Researcher: A phenylalanine sits among the helices at this site on the target, a 2OG-Fe(II) oxygenase. Its partner is a 64-residue minibinder.

Target: MTGLSHYIRTYSGALPDGFCEQVVQQFESDPSNQTRNGGSVRAGLSESSWLEMDLSDFTGFNFRNVILNCLRHYKSAYEKDCGIRPALPDAGDLAPLVVKRYDPGGADRFQPHFDSIGEVADRYLVFLWYLNGVDEGGETEFVDLDIRSRPETGKLLIFPPFWMYRHAGRPPVSGPKYILSTYTLW

Starting binder: MTEESKKQLLEFHLRLWPGEYERNKDSGLTEDELIYKFAMEIFSDLPVSKEDQKELIKQIKKRR

How do they meet?

Modeller: Every structure and outcome here is computed, with no experimental check. That phenylalanine, target F19, lies against binder L9. The binder's first helix supplies most contacts, helped by its second helix and the following loop. Each variant modifies the incumbent, the best binder so far.

Researcher: After R15H+R23E, does binding go down?

Modeller: Yes, predicted binding falls sharply. Binder R15 hydrogen-bonds to target Y74 and binder R23 rests on target R72. The variant has no reliable pose, so neither replacement can be blamed separately.

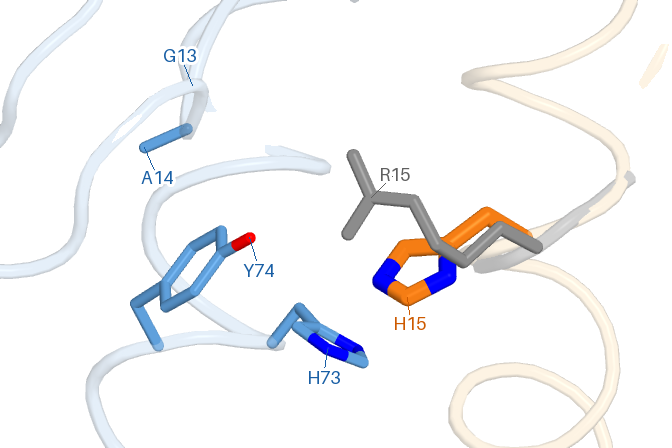
R15H overlaid on the incumbent's pose near target H73 and Y74, with the old side chain gray, the new orange and target residues blue. Only one of the repeated predictions is pictured each time, with dashes for its possible hydrogen bonds; the text counts only contacts that most of the models share.

Researcher: If the incumbent acquires F38H+E41T+P47I, which way does binding move?

Modeller: Far downward, the prediction says. The original residues meet target N69, N65 and F61, respectively; their replacements cannot be placed with confidence.

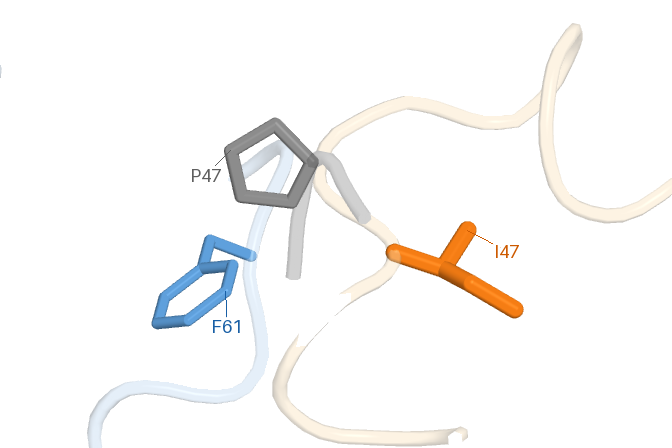
P47I beside target F61.

Researcher: What is the effect of L9F+L46I?

Modeller: Negative, as modelled. Binder F9 keeps target V66 but loses F19, while binder position 46 moves from target F63 to F19. New hydrogen bonds elsewhere apparently fail to compensate for this repacking.

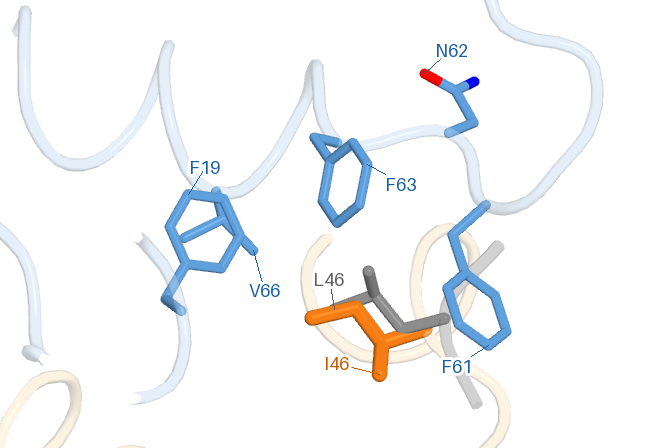
L46I with target F19, F63 and V66.

Researcher: Gain, loss or no change from L16H+F38T+P47L?

Modeller: A large predicted loss, with no dependable pose. Binder L16 and F38 ordinarily pack against target N69, and binder P47 against target F61. Making the first two polar may weaken that packing.

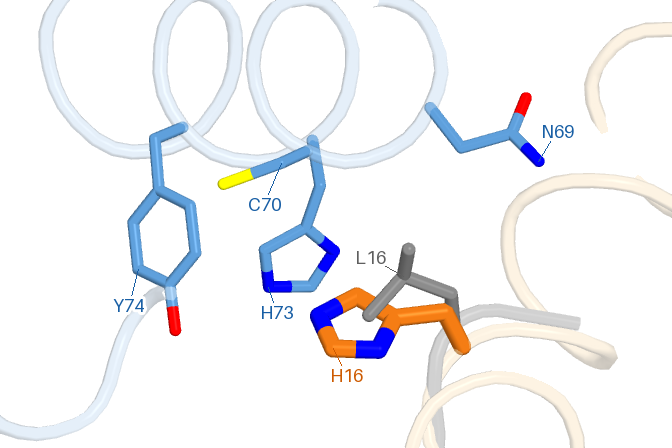
L16H with target N69, C70 and H73.

Researcher: Does R23E+E41D enhance affinity?

Modeller: No, computed affinity is greatly diminished. The replacements reverse a charge beside target R72 and shorten the residue whose backbone bonds to target N65. Glutamate near arginine sounds attractive, but no trustworthy pose supports that pairing.

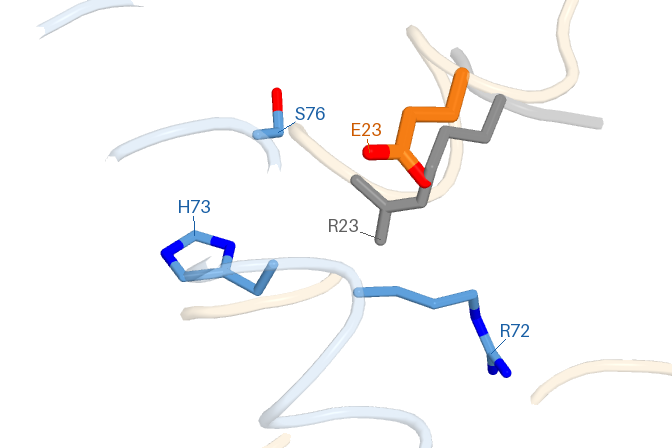
R23E with target R72, H73 and S76.

Researcher: Would L9F+R15K+R23I disrupt binding?

Modeller: Yes, severely in the prediction, leaving the pose uncertain. Lysine keeps arginine's charge but lacks its broad hydrogen-bonding group, which may matter at target Y74. The residues meeting target F19 and R72 change too, obscuring the cause.

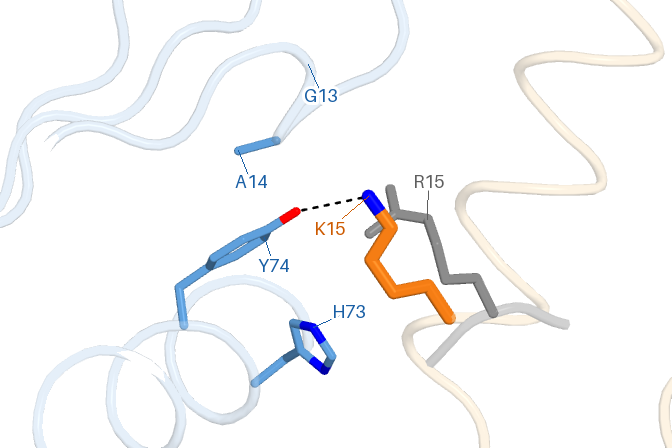
R15K with target G13, H73 and Y74.

Researcher: Does binding drop after S5R+Q59E?

Modeller: No, predicted binding rises greatly, and this becomes the incumbent. Binder S5 only grazes target G18, whereas the longer, positive arginine packs against target D17 and forms a salt bridge with target E21. Binder position 59 has no lasting contact either way, so S5R is the likelier contributor, though not isolated. The pose shifts, and binder Q8 trades hydrogen bonding with target G18 for D17.

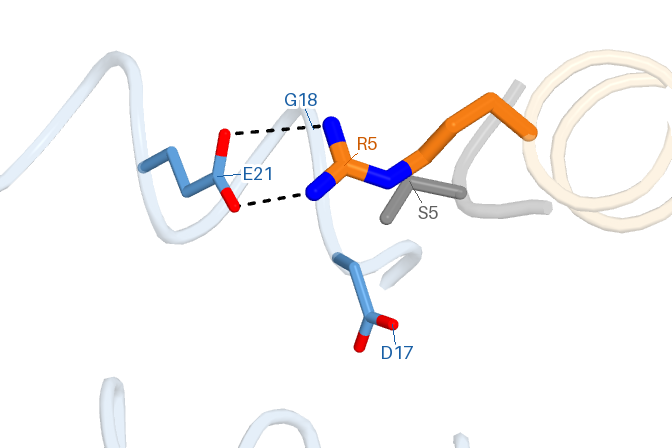
S5R near target D17 and E21, with the old binder overlaid on the new pose.

Researcher: Suppose it acquires R15K+L16H+L46F. Where does binding go?

Modeller: Steeply downward is the expectation. Binder R15 now hydrogen-bonds to target G13, H73 and Y74, while the two leucines cover target C70 and F19, among others. No credible pose shows what replaces those contacts.

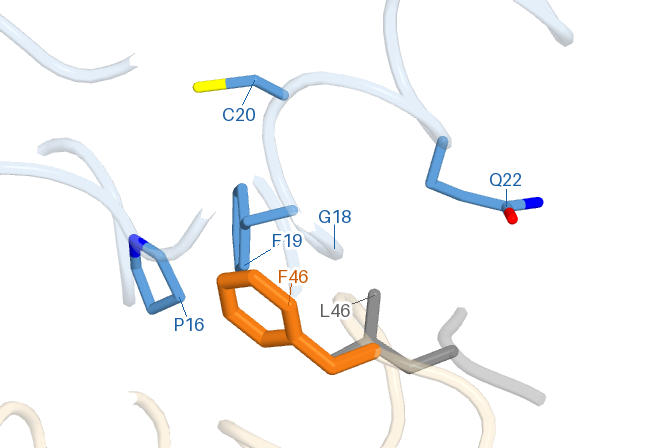
L46F overlaid on the incumbent's pose near target F19 and Q22.

Researcher: What is the effect of R15E+F38I?

Modeller: Strongly negative, by prediction, with the pose unresolved. Glutamate cannot donate arginine's side-chain hydrogen bonds around target G13 and Y74, a plausible cost, though the ring against target N69 also disappears.

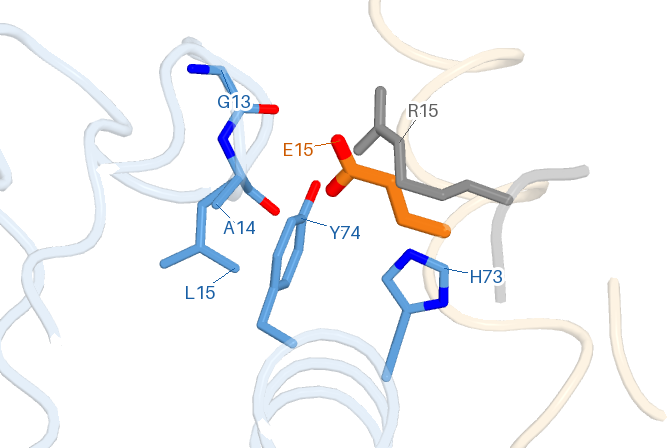
R15E overlaid on the incumbent's pose near target G13 and Y74.

Researcher: Gain, loss or no change from L9Q+R15Q?

Modeller: A computed loss. The binder sits differently: its position 9 leaves target P16 for W186, and its position 15 leaves target G13, H73 and Y74 for Y7 and R85. The original pair may help hold the binder in register.

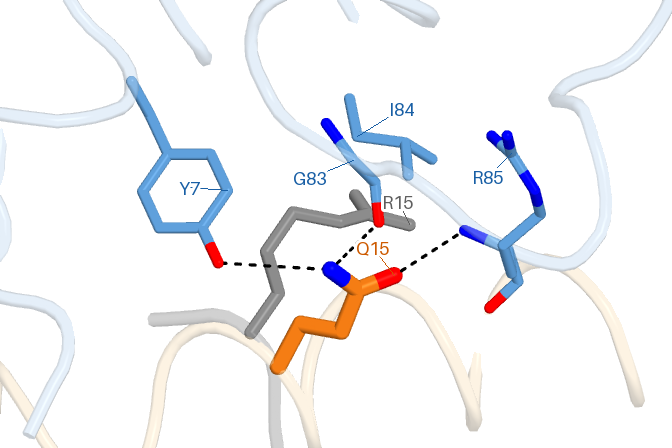
R15Q near target Y7 and R85, with the old binder overlaid on the new pose.

Researcher: Does L16M+E41A show enhanced affinity?

Modeller: No, modelled affinity is diminished. Methionine retains leucine's partners, target N69, C70 and H73. Alanine gives up packing on target N62 and a hydrogen bond to target N65, and binder I42 loses target V66. Those losses may explain the decline.

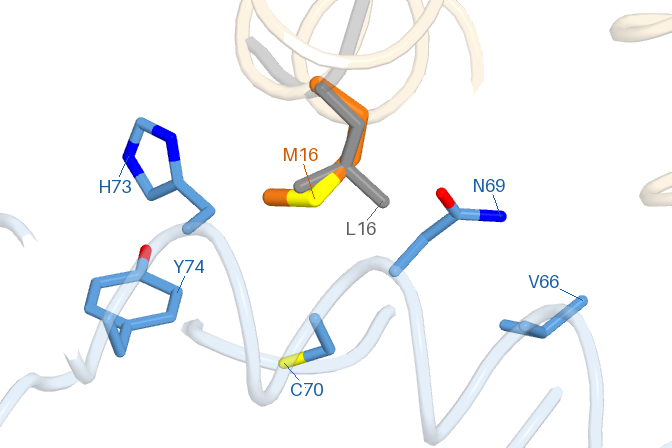
L16M with target N69, C70 and H73.

Researcher: Would L9Y+F38I disrupt binding?

Modeller: Yes, it is predicted to weaken. Tyrosine keeps the contact with target P16, but isoleucine loses the one with target N69. Binder L16 and R23 also lose target C70 and N69, respectively, suggesting a looser patch.

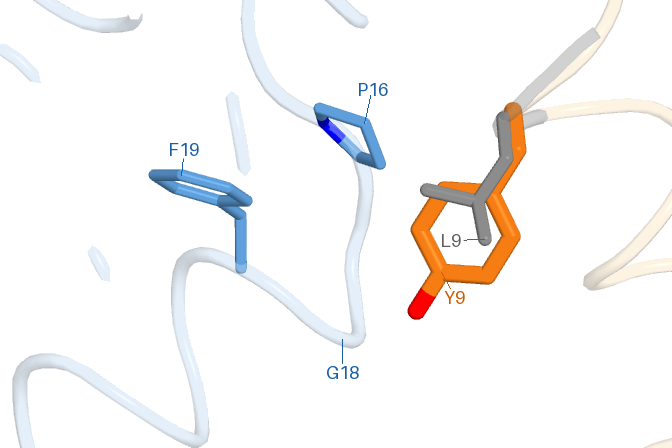
L9Y with target P16, G18 and F19.

Researcher: With E20Y+F38H, which way would binding move?

Modeller: Upward, in the prediction, and both replacements join the incumbent. Binder E20 hydrogen-bonds to target N69 and binder F38 packs against it, yet their successors merely brush it. Binder S44 gains target N62 while binder I42 loses target V66. These contacts do not explain the improvement.

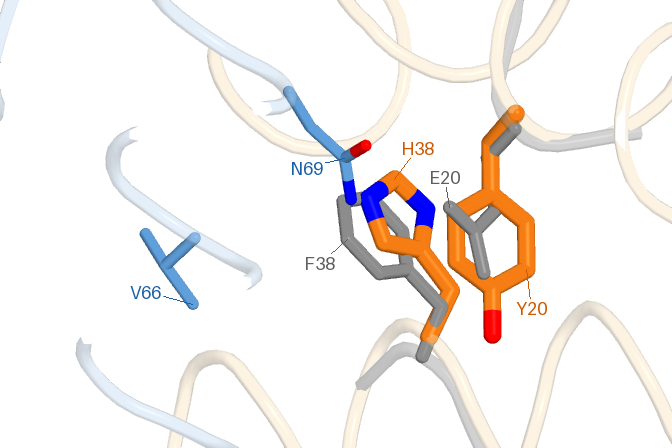
E20Y+F38H with target V66 and N69.

Researcher: Briefly, what does F12V+E41D do to binding?

Modeller: The computed effect is strongly negative, and no convincing pose emerges. Binder F12 spans target L15, P16, V66 and C70, a nonpolar surface probably too wide for valine. Shortening binder E41 beside target N62 may contribute too.

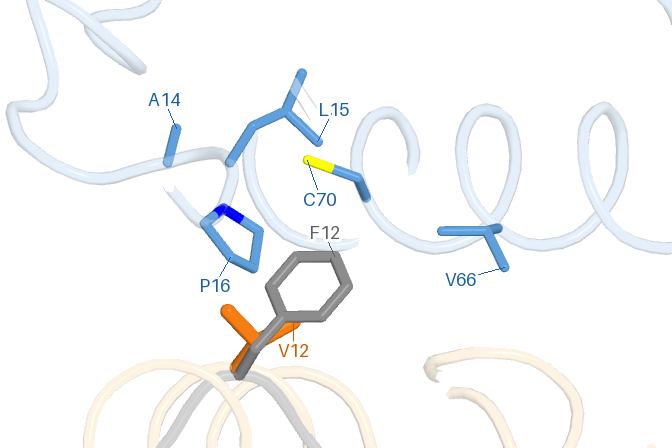
F12V overlaid on the incumbent's pose near target L15, P16, V66 and C70.

Researcher: Is E41Q+P47N a gain, a loss or neither?

Modeller: A large modelled loss. Glutamine lets go of target N62, and asparagine scarcely reaches target Q22, where proline packs. Contacts with target D17, C70 and N69 also disappear, apparently outweighing new packing by binder D45 and L46.

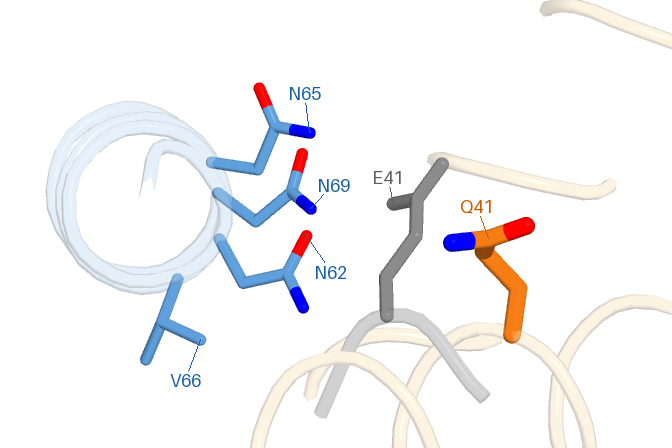
E41Q with target N62 and N65.

Researcher: Does H13M+D45L+L46I enhance affinity over the incumbent?

Modeller: Yes, predicted affinity is enhanced, and all three are kept. Binder D45 skims target Q22 and F63, whereas leucine packs against target F19, N62, F63 and V66, a largely hydrophobic patch that plausibly suits it better. Binder I46 keeps target F19 and swaps Q22 for G18; binder position 13 has no stable contact before or after. No replacement is isolated, and L46I also appears in an earlier losing variant.

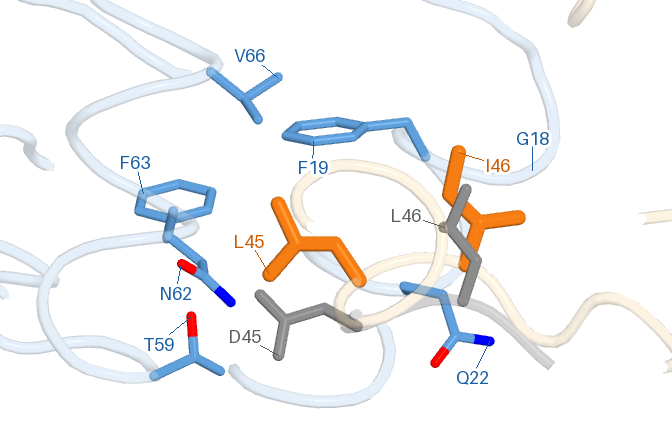
D45L+L46I with target G18, F19, N62, F63 and V66.

Researcher: Which design is best overall?

Modeller: The one carrying S5R+H13M+E20Y+F38H+D45L+L46I+Q59E. It is predicted to bind far better than the start, with a confidently modelled interface.

Final binder: MTEERKKQLLEFMLRLWPGYYERNKDSGLTEDELIYKHAMEIFSLIPVSKEDQKELIKEIKKRR

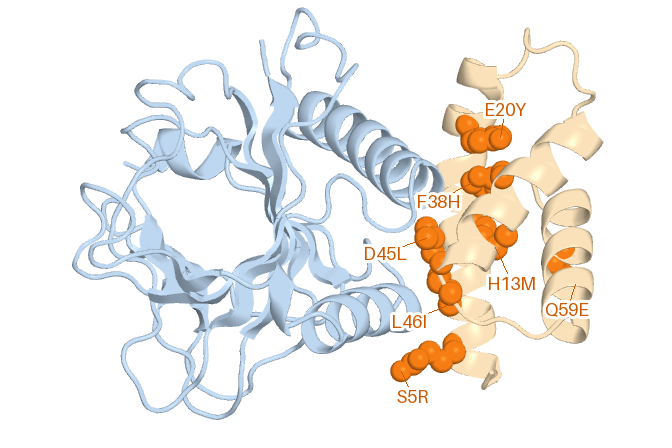
The final complex, with the target pale blue, the binder pale orange and side chains differing from the start as orange spheres.

Researcher: What does this target want from a binder?

Modeller: On the binder's first helix, the predictions favor arginine at 5 beside target D17 and E21, glutamine at 8 bonding to target D17, and arginine at 15 engaging target G13, H73 and Y74. Binder F12 and L16 supply bulky nonpolar packing around target C70, and binder R23 bonds to target N69. Further along, they favor aliphatic side chains at binder 45 and 46 against target F19, with binder E41 and P47 retained.

Every variant replacing binder L9, F12, R15, L16, R23, E41 or P47 fares worse, even with similar side chains. The predictions favor leaving those alone, although replacements always come in combination, so each position's share remains an inference.